The target is an RNase H-like HicB family nuclease from Dyadobacter, or possibly one domain of it.

Target sequence: MSHIEMNILGEAGNDLLDRLKLLPHEVVGTLRIFSGQQGEYWVGIIPSLNVSGYGENEVDAFEALKENLDTFFEDLFQLSEAERGIAMANIGWKTEKTFPKKFSNSYVDEQKVLKNFDHPEQVKKSILQTA

Starting antibody Fv, with the heavy chain (HC) and light chain (LC) each numbered sequentially: VH: EVQLVESGGGLVQPGGSLRLSCAASGFNVGNHFIHWVRQAPGKGLEWLGEIFHFLGSTDYADSVKGRFTISADTSKNTAYLQMNSLRAEDTAVYYCARSINFGDLVVILYWGQGTLVTVSS VL: DIQMTQSPSSLSASVGDRVTITCRASQDISNKLAWYQQKPGKAPKLLIYSASYLRSGVPSRFSGSGSGTDFTLTISSLQPEDFATYYCQQSYSLPFTFGQGTKVEIK

Predicted complex (target, then binder):
């Protein structure tokens, strides 16, 4: 799988649904990011995939997050198509009835995510788009 | 490309110590399970333990528990196997490996080339 | 610990033969079973995971089956490059454990 284009957008609104479409050579979707200071470093987390990135500052944390997300998809595509669906279900995603290669996650427990940060009130919410 | 490269193998006396390195590229070593597996000459494979650095999680096989320690240095993107109180039966090729994990699905997929440790008795 | 027992320990076969290797777990491991191929002087190479799913790029002559305690690796038409030692490995619980290996020799 080639490197996936990833763009981080501004603050996400509440009730946003994470979505992914997994095709043989393409990953398209939107993913919520929670980010902030954690001890000595910054962290960015995509809770729907349990993928995180750490760095000395926000920029470095987001770059690490993108690298780890790229690795997440590379790993997922080592699985057969049938096992990919099972792997996504194991981490809480649901397949759309009409388009079995499309996935959605309608629930992220925001309060649980925020509790893991040293300063929940300073956590930023962002959107990562893949193309 | 995901790659793992072991180093630090060599000859050591019984009772001695040796530290093996596992240099990772193409992924962040602290964000994945890294496993150590050994193979004595002419013998099968033995899982020794694992680390997930960012979760602070380590586990060891009973055969090496208390003598071997797995650690990682994310600034060097490298995992380590510290071997103490070495015995002749620890003579083996040592591999590091990375699994892919999705819930309870665990697959050891990426392997290094191995490094030979010889404990002369 | 979960013990994994392979049989046979070795076999000889001709190119084109169907080869079957079995692996038995000392307890139910669901489908948490992988098969590896190892050639002399090389690291193990994953062939099959979750008992029956082929790793990307593995030839379709390899297949796996089984669930629970009894598992089988089948090579439907043995090729010269399939000369190797094969290992099963359970990932149901720590410590992960391997079978003792099956050496396949080509006549």
């Amino acid at each position: 799988m080639s490197h996936i284009e990833m763009n981080i957008l501004g603050e996400a609104g509440n009730d946003l649904l994470d979505r992914l479409k997994l095709l043989p050579h393409e990953v398209v979707g939107t993913l919520r990011i929670f980010s902030g200071q954690q001890g000595e470093y910054w962290v960015g987390i995509i809770p729907s995939l349990n993928v995180s990135g750490y760095g000395e500052n926000e920029v470095d944390a987001f770059e690490a997050l993108k690298e780890n997300l790229d690795t997440f998809f590379e790993d997922l595509f080592q699985l057969s198509e049938a096992e990919r669906g099972i792997a996504m279900a194991n981490i809480g995603w649901k397949t759309e009835k009409t388009f079995p290669k499309k996935f959605s996650n309608s629930y992220v427990d925001e309060q649980k995510v925020l509790k893991n940060f040293d300063h929940p009130e300073q956590v930023k919410k962002s959107i990562l788009q893949t193309a | 490309e995901v790659q793992l490269v072991e180093s630090g193998g060599g000859l050591v006396q019984p009772g001695g110590s040796l530290r093996l390195s596992c240099a990772a590229s193409g992924f962040n070593v602290g964000n994945h399970f890294i496993h150590w597996v050994r193979q004595a000459p002419g013998k099968g494979l033995e899982w020794l333990g694992e680390i997930f650095h960012f979760l602070g999680s380590t586990d060891y096989a009973d055969s090496v528990k208390g003598r071997f320690t797995i650690s990682a240095d994310t600034s060097k993107n490298t995992a380590y196997l510290q071997m103490n109180s070495l015995r002749a039966e620890d003579t083996a090729v040592y591999y590091c490996a990375r699994s892919i994990n999705f819930g309870d699905l665990v697959v050891i997929l990426y392997w290094g080339q191995g490094t030979l440790v010889t404990v002369s008795s | 610990d979960i013990q994994m027992t392979q049989s046979p320990s070795s076999l000889s076969a001709s190119v084109g033969d169907r080869v079957t290797i079995t692996c038995r777990a000392s307890q139910d491991i669901s489908n948490k079973l992988a098969w590896y191929q190892q050639k002399p002087g090389k690291a193990p190479k994953l062939l099959i995971y979750s008992a029956s799913y082929l790793r990307s790029g593995v030839p379709s002559r390899f297949s796996g089956s089984g669930s629970g305690t009894d598992f089988t690796l089948t090579i439907s038409s043995l090729q010269p490059e399939d000369f190797a030692t094969y290992y099963c490995q359970q990932s149901y619980s720590l410590p992960f454990t391997f079978g003792q290996g099956t050496k396949v020799e080509i006549k």

All structures and binding changes described here came from computer prediction, and none was measured in the lab.

The first variant made two mutations in CDR-H3: valine in place of HC Ile100, which lay against the target's Asp75 and Leu79, and asparagine in place of HC Asp104, which hydrogen-bonded to the target's Asn90. Predicted binding was much weaker, and the complex could not be modelled reliably. Both changes look mild, but valine has less reach than isoleucine, and asparagine lacks the charge that makes aspartate a strong hydrogen-bond acceptor. Either could have mattered. The starting design remained the parent sequence.

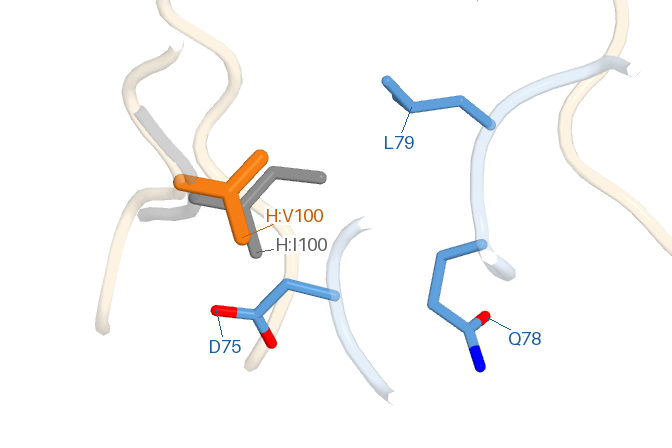
Valine in place of HC Ile100, with the old side chain in gray, the new one in orange and the target's Asp75, Gln78 and Leu79 in blue. The close-ups each come from a single predicted structure, whose polar contacts are dashed; only those that persist from model to model count as bonds in the text.

Next came tyrosine in place of HC Gly103, a CDR-H3 residue that only grazed the target's Asn90 and Ile91. This made predicted binding far weaker and left the antibody's position uncertain, so the glycine stayed. Glycine fits tight spaces and allows backbone angles that other residues resist. A bulky ring may have crowded the target or bent the loop out of shape.

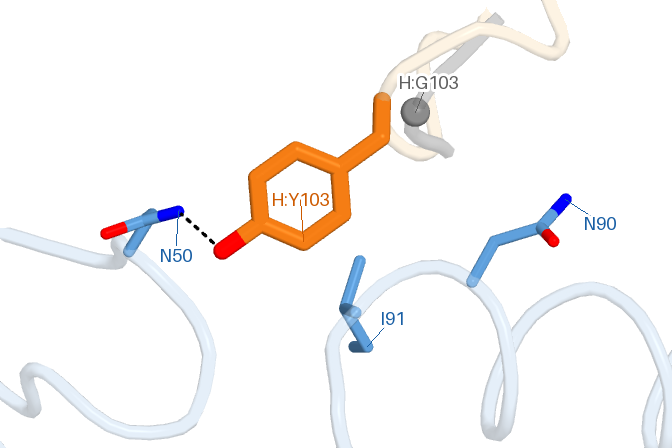
Tyrosine in place of HC Gly103, shown with the target's Asn50, Asn90 and Ile91.

At the base of the same loop, leucine was tried in place of HC Tyr110, which made light contact with the target's Asp75 and Gln78. The variant was predicted to bind much more weakly and was dropped. No trustworthy complex emerged, and such faint contacts hardly explain so large a loss. The tyrosine may also have been supporting CDR-H3.

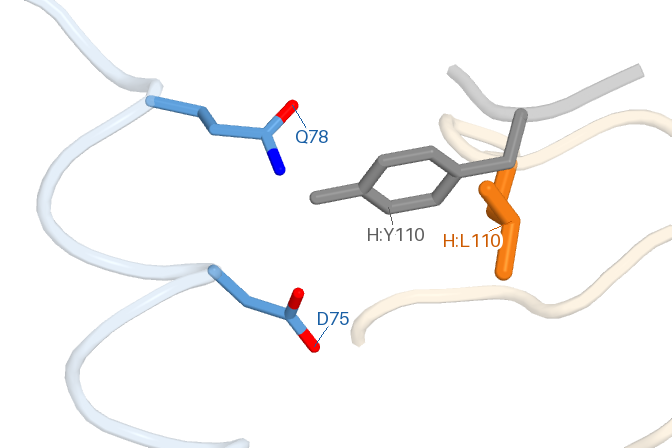
Leucine in place of HC Tyr110, beside the target's Asp75 and Gln78.

One variant put asparagine in place of both HC Arg98 and LC Tyr49. The arginine, in CDR-H3, formed a salt bridge with the target's Asp75. The tyrosine, a framework residue, rested against the target's Leu79 and Glu83 and hydrogen-bonded to the backbone of Ser80. Predicted binding became far weaker, with no dependable placement on the target, and neither mutation was kept. Short, neutral asparagine could probably replace neither the charge pair nor the ring's broad surface, though the two effects could not be separated.

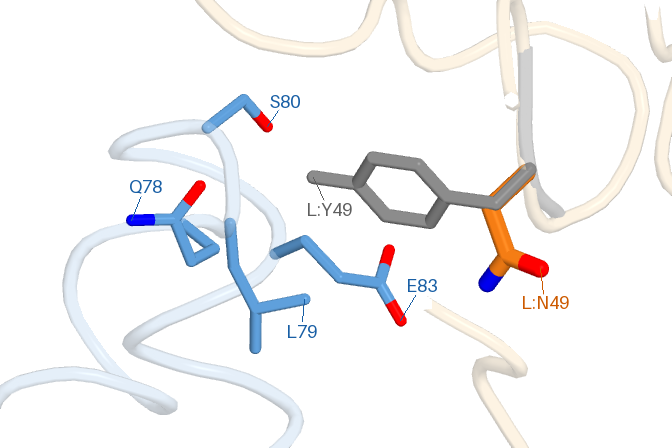
Asparagine in place of LC Tyr49, overlaid on the parent's pose with the target's Gln78, Leu79, Ser80 and Glu83.

Aspartate was then tested in place of HC Tyr110, the residue that brushed the target's Asp75 and Gln78. The result was much weaker predicted binding and an unresolved interface, so the parent sequence stood. A negative charge near the target's Asp75 may have been unwelcome. But uncharged leucine had fared poorly too, making loss of the tyrosine itself the simpler explanation.

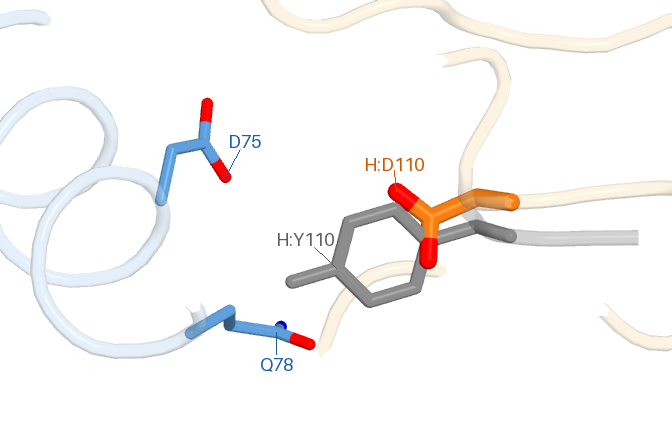
Aspartate in place of HC Tyr110, near the target's Asp75 and Gln78.

In CDR-H1, proline went in place of HC Asn31, which sat against Asn68 on a target helix. Predicted binding was stronger, and this variant became the parent sequence. The proline itself made only slight contact with Asn68, but nearby HC Asn28 gained a hydrogen bond to the target's Glu67. Because proline restricts the backbone, it may have held the loop in a shape that presented its neighbour better.

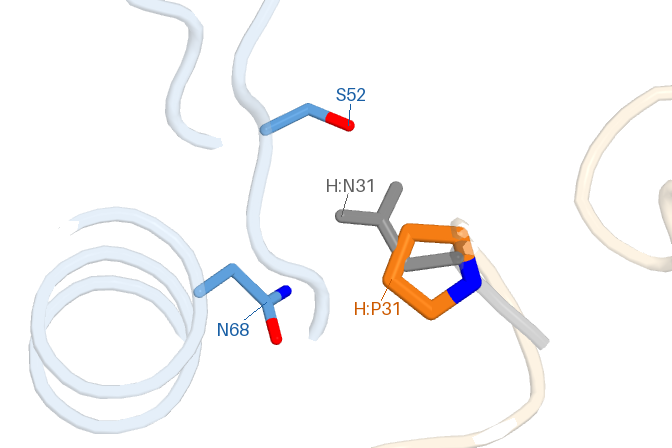
Proline in place of HC Asn31, with the target's Ser52 and Asn68.

The following variant combined serine in place of HC Phe54 with aspartate in place of HC Arg98. The phenylalanine, in CDR-H2, leaned on the target's strand residues Ser52 and Tyr54, while the arginine paired with the target's Asp75. Together they gave far weaker predicted binding and no credible complex, and both were discarded. Serine removed an aromatic contact, and aspartate would have turned a charge attraction into a repulsion. Either could plausibly account for the loss.

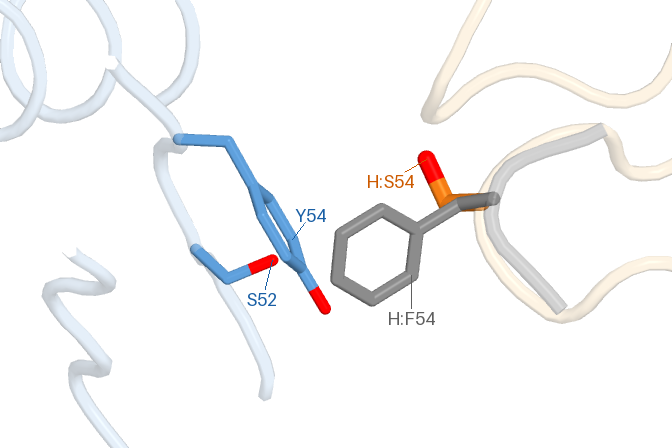
Serine in place of HC Phe54, superimposed on the parent's pose with the target's Ser52 and Tyr54.

Also in CDR-H2, tyrosine was put in place of HC His53, which had no consistent contact with the target. Predicted binding was essentially unchanged, and the parent sequence kept its histidine. The tyrosine found no lasting contact either, which suggests that this position tolerated a different ring because it lay outside the interface.

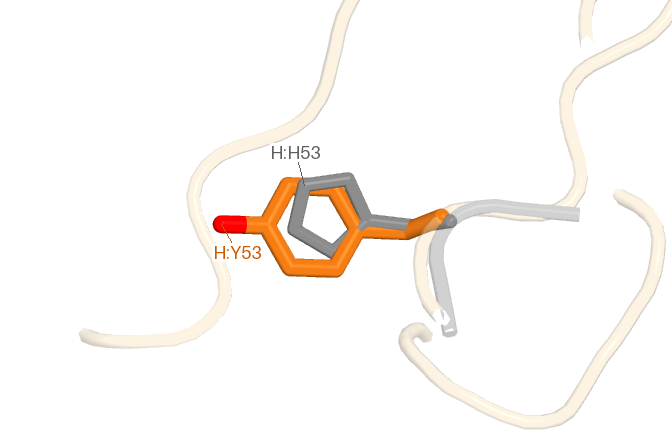
Tyrosine in place of HC His53, with no target residue near enough to be drawn.

Histidine was next introduced in place of both HC Arg98, the partner of the target's Asp75, and HC Phe102. This CDR-H3 phenylalanine nestled among the target's Phe72, Asp75, Leu76, Leu79 and Ala87, and its backbone hydrogen-bonded to Asn90. Predicted binding was far weaker, the binding mode was uncertain, and the pair was set aside. Histidine is mostly uncharged at neutral pH, so it is a poor substitute for arginine in a salt bridge. It is also more polar than phenylalanine and probably less suited to that largely hydrophobic patch.

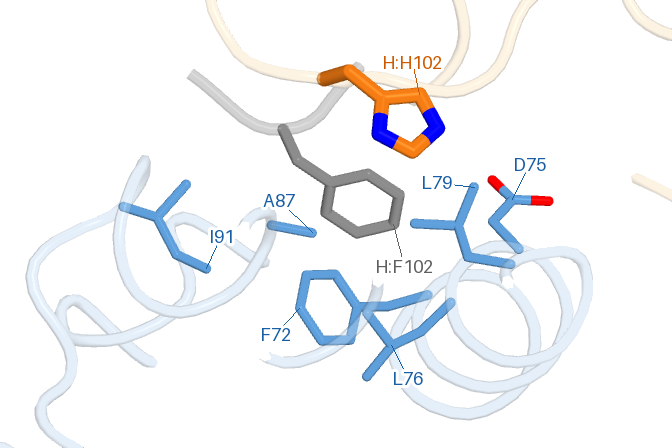
Histidine in place of HC Phe102, laid over the parent's pose among the target's Phe72, Asp75, Leu76, Leu79, Ala87 and Ile91.

Another variant placed tyrosine in place of HC Gly26 in CDR-H1 and asparagine in place of HC Tyr110. Both old residues touched the target only lightly, the glycine at Thr71 and Glu74 and the tyrosine at Asp75 and Gln78. Much weaker predicted binding followed, without a reliable complex, and the parent sequence was retained. The earlier results at HC position 110 suggest that losing that tyrosine could have been enough, so little can be concluded about the glycine.

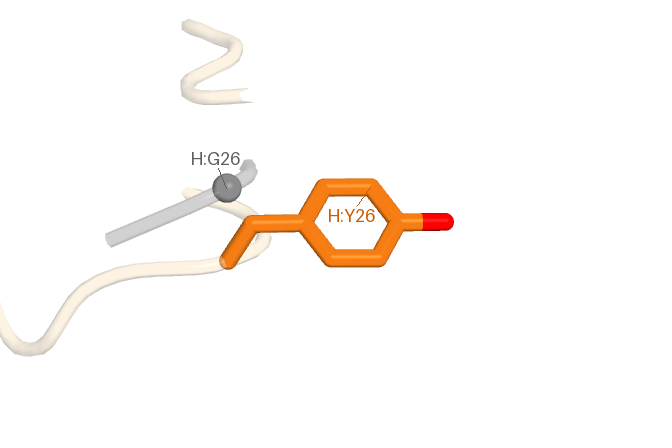
Tyrosine in place of HC Gly26, where no target residue lies close enough to appear.

Back in CDR-H3, phenylalanine was tried in place of HC Leu105, which in the current parent only skimmed the target's Asn90. Predicted binding stayed about the same, and the mutation was not carried forward. The new ring did settle against the target's Leu79 and Glu83. Those contacts brought no clear benefit, perhaps because LC Tyr49 already covered the same residues.

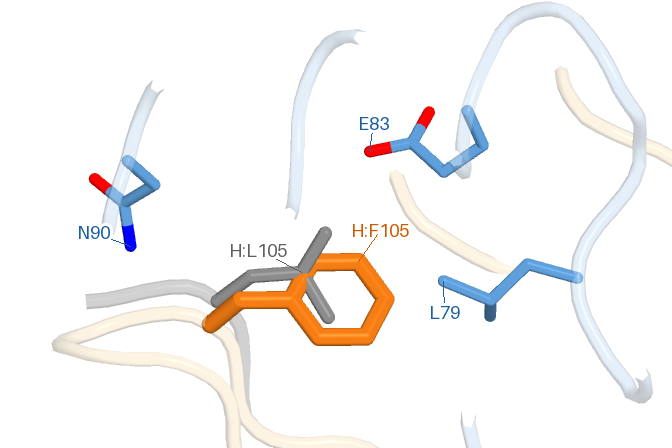
Phenylalanine in place of HC Leu105, alongside the target's Leu79, Glu83 and Asn90.

Isoleucine in place of HC Phe54 was then paired with proline in place of HC Phe102. The first ring had contacted the target's Ser52 and Tyr54, and the second had occupied the patch around its Phe72, Leu76 and Leu79. This variant was predicted to bind far more weakly, could not be placed with confidence, and was dropped. Both replacements were nonpolar, which hints that size and shape mattered at one or both sites. Proline may also have distorted the backbone that bonded to the target's Asn90.

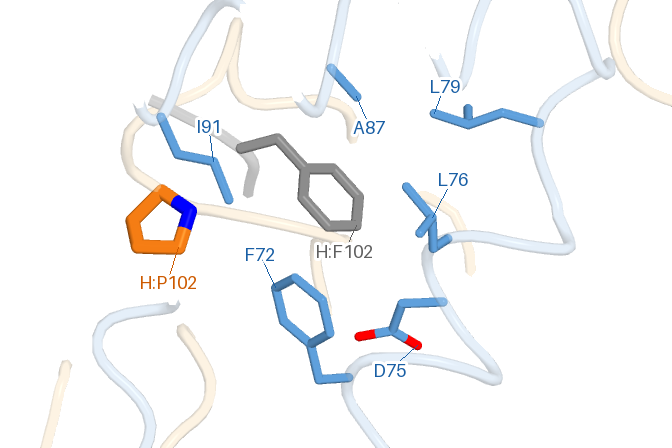
Proline in place of HC Phe102, overlaid on the parent's pose with the target's Phe72, Asp75, Leu76, Leu79, Ala87 and Ile91.

In CDR-L2, glutamine went in place of LC Arg55, which had no persistent contact with the target. The mutation made predicted binding stronger and joined the parent sequence. The glutamine made light contact with the target's Gln78. That alone says little about the gain, but a shorter, neutral amide may have fitted this edge better, and two glutamines can hydrogen-bond to each other.

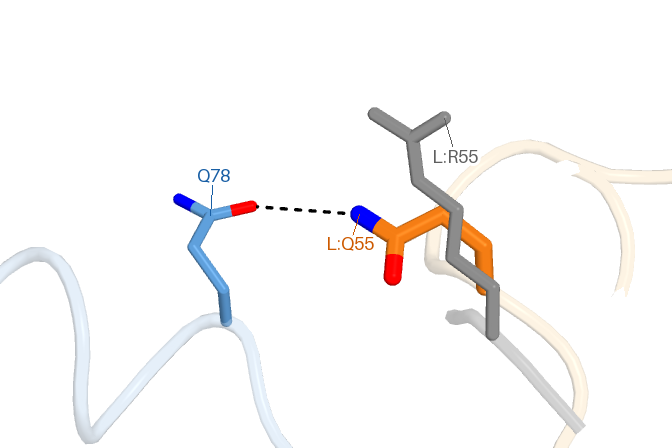
Glutamine in place of LC Arg55, next to the target's Gln78.

The next variant carried leucine in place of HC Phe52 and arginine in place of LC Tyr49. The CDR-H2 phenylalanine had no regular target contact, whereas the tyrosine lay against the target's Leu79 and Glu83 and bonded to the Ser80 backbone. Predicted binding was stronger, and both mutations entered the parent sequence. The arginine still rested on Leu79 and Glu83 and added a salt bridge to Glu83, although the Ser80 bond was gone and HC Ile100 lost its contact with the target's Leu79. Arginine's long stem and charged tip plausibly suited this mixed hydrophobic and acidic surface. The leucine stayed clear of the target, but an indirect contribution could not be excluded.

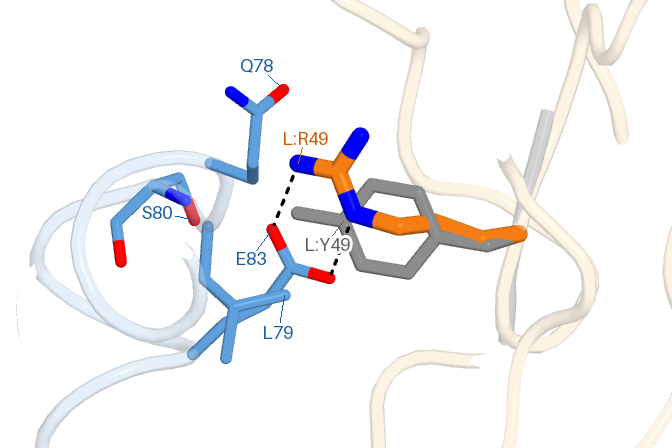
Arginine in place of LC Tyr49, with the target's Gln78, Leu79, Ser80 and Glu83.

Glutamate was then put in place of HC Leu55, a CDR-H2 residue without a stable target contact. There was no appreciable change in predicted binding, so the leucine remained. The glutamate just reached the target's Asn50, and was probably exposed enough for its charge to matter little.

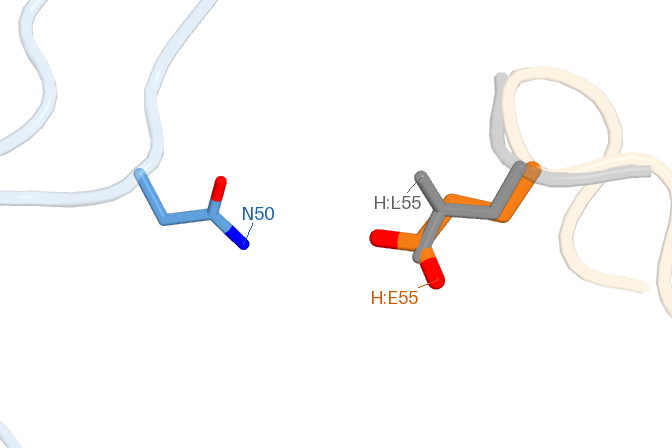
Glutamate in place of HC Leu55, near the target's Asn50.

Leucine in place of HC Tyr110 was tried again in the updated parent, where the tyrosine now hydrogen-bonded to the target's Gln78. Predicted binding was weaker, though less drastically than before, and the tyrosine was kept. The leucine made no sustained target contact, while HC Ile100 picked up one with Gln78. That evidently did not compensate for the missing ring and hydroxyl. The intervening mutations may have made the interface more forgiving.

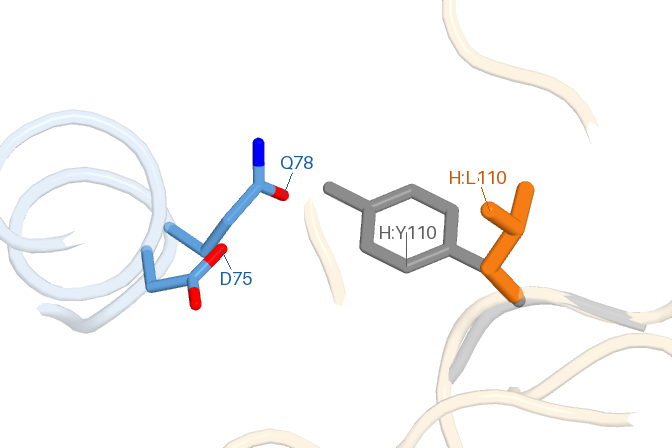
Leucine in place of HC Tyr110 in the updated parent, with the target's Asp75 and Gln78.

Glycine in place of HC Tyr110, the partner of the target's Gln78, was also combined with methionine in place of LC Tyr53, a CDR-L2 residue lying against the target's Glu83. Predicted binding was much weaker, no convincing complex formed in the model, and neither mutation was adopted. Removing the HC side chain entirely was a likely cause, given the other results there, but the methionine's share remained unknown.

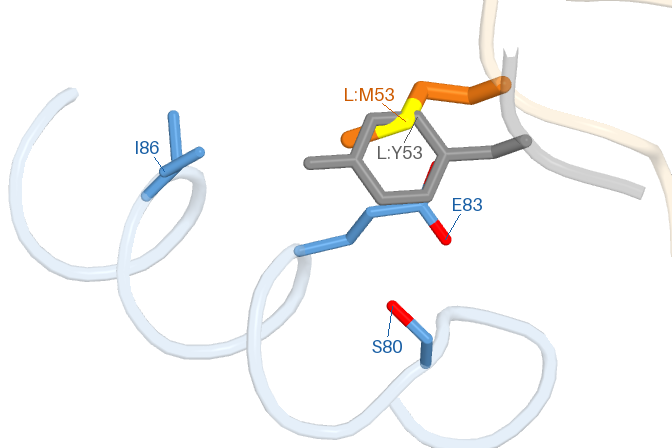
Methionine in place of LC Tyr53, shown with the target's Ser80, Glu83 and Ile86.

The best design overall carried proline in place of HC Asn31, leucine in place of HC Phe52, arginine in place of LC Tyr49 and glutamine in place of LC Arg55. Its predicted binding was much stronger than the starting design's, and its interface was modelled with confidence.

Final sequence: VH: EVQLVESGGGLVQPGGSLRLSCAASGFNVGPHFIHWVRQAPGKGLEWLGEILHFLGSTDYADSVKGRFTISADTSKNTAYLQMNSLRAEDTAVYYCARSINFGDLVVILYWGQGTLVTVSS VL: DIQMTQSPSSLSASVGDRVTITCRASQDISNKLAWYQQKPGKAPKLLIRSASYLQSGVPSRFSGSGSGTDFTLTISSLQPEDFATYYCQQSYSLPFTFGQGTKVEIK

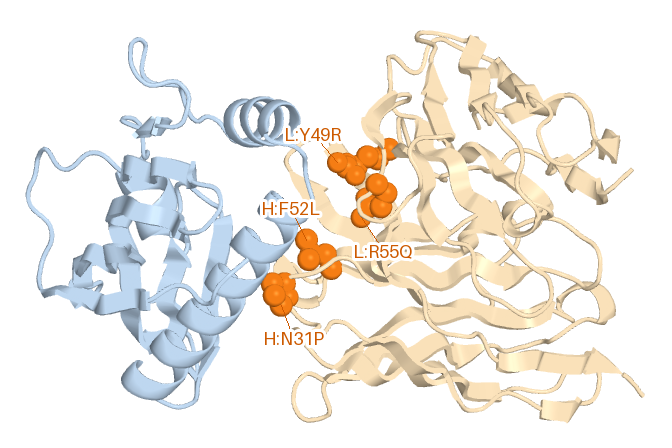
The whole final complex, with the target in pale blue, the antibody in pale orange and the side chains that differ from the start as orange spheres.

Against this mostly helical surface, the predictions favored a large hydrophobic ring at HC Phe102, set among the target's Phe72, Leu76, Leu79 and Ala87, with positive charges nearby: HC Arg98 for the target's Asp75 and LC Arg49 for its Glu83. Aromatic contacts from HC Phe54 to the target's Tyr54 and from LC Tyr53 to its Glu83 flanked this core, and HC Ile100 lay against its Asp75. These positions were changed only in pairs, so their individual importance remained an inference.

Around the edges, the predictions favored hydrogen-bonding side chains. HC Tyr110 and LC Gln55 both bonded to the target's Gln78 in the final model, HC Asp104 to its Asn90, and HC Asn28 to its Glu67 and Asn68, apparently helped by a rigid HC Pro31. They argued most directly against replacing HC Tyr110 or adding bulk at HC Gly103, and more tentatively against giving up the charge at HC Arg98 or the rings at HC Phe54 and HC Phe102.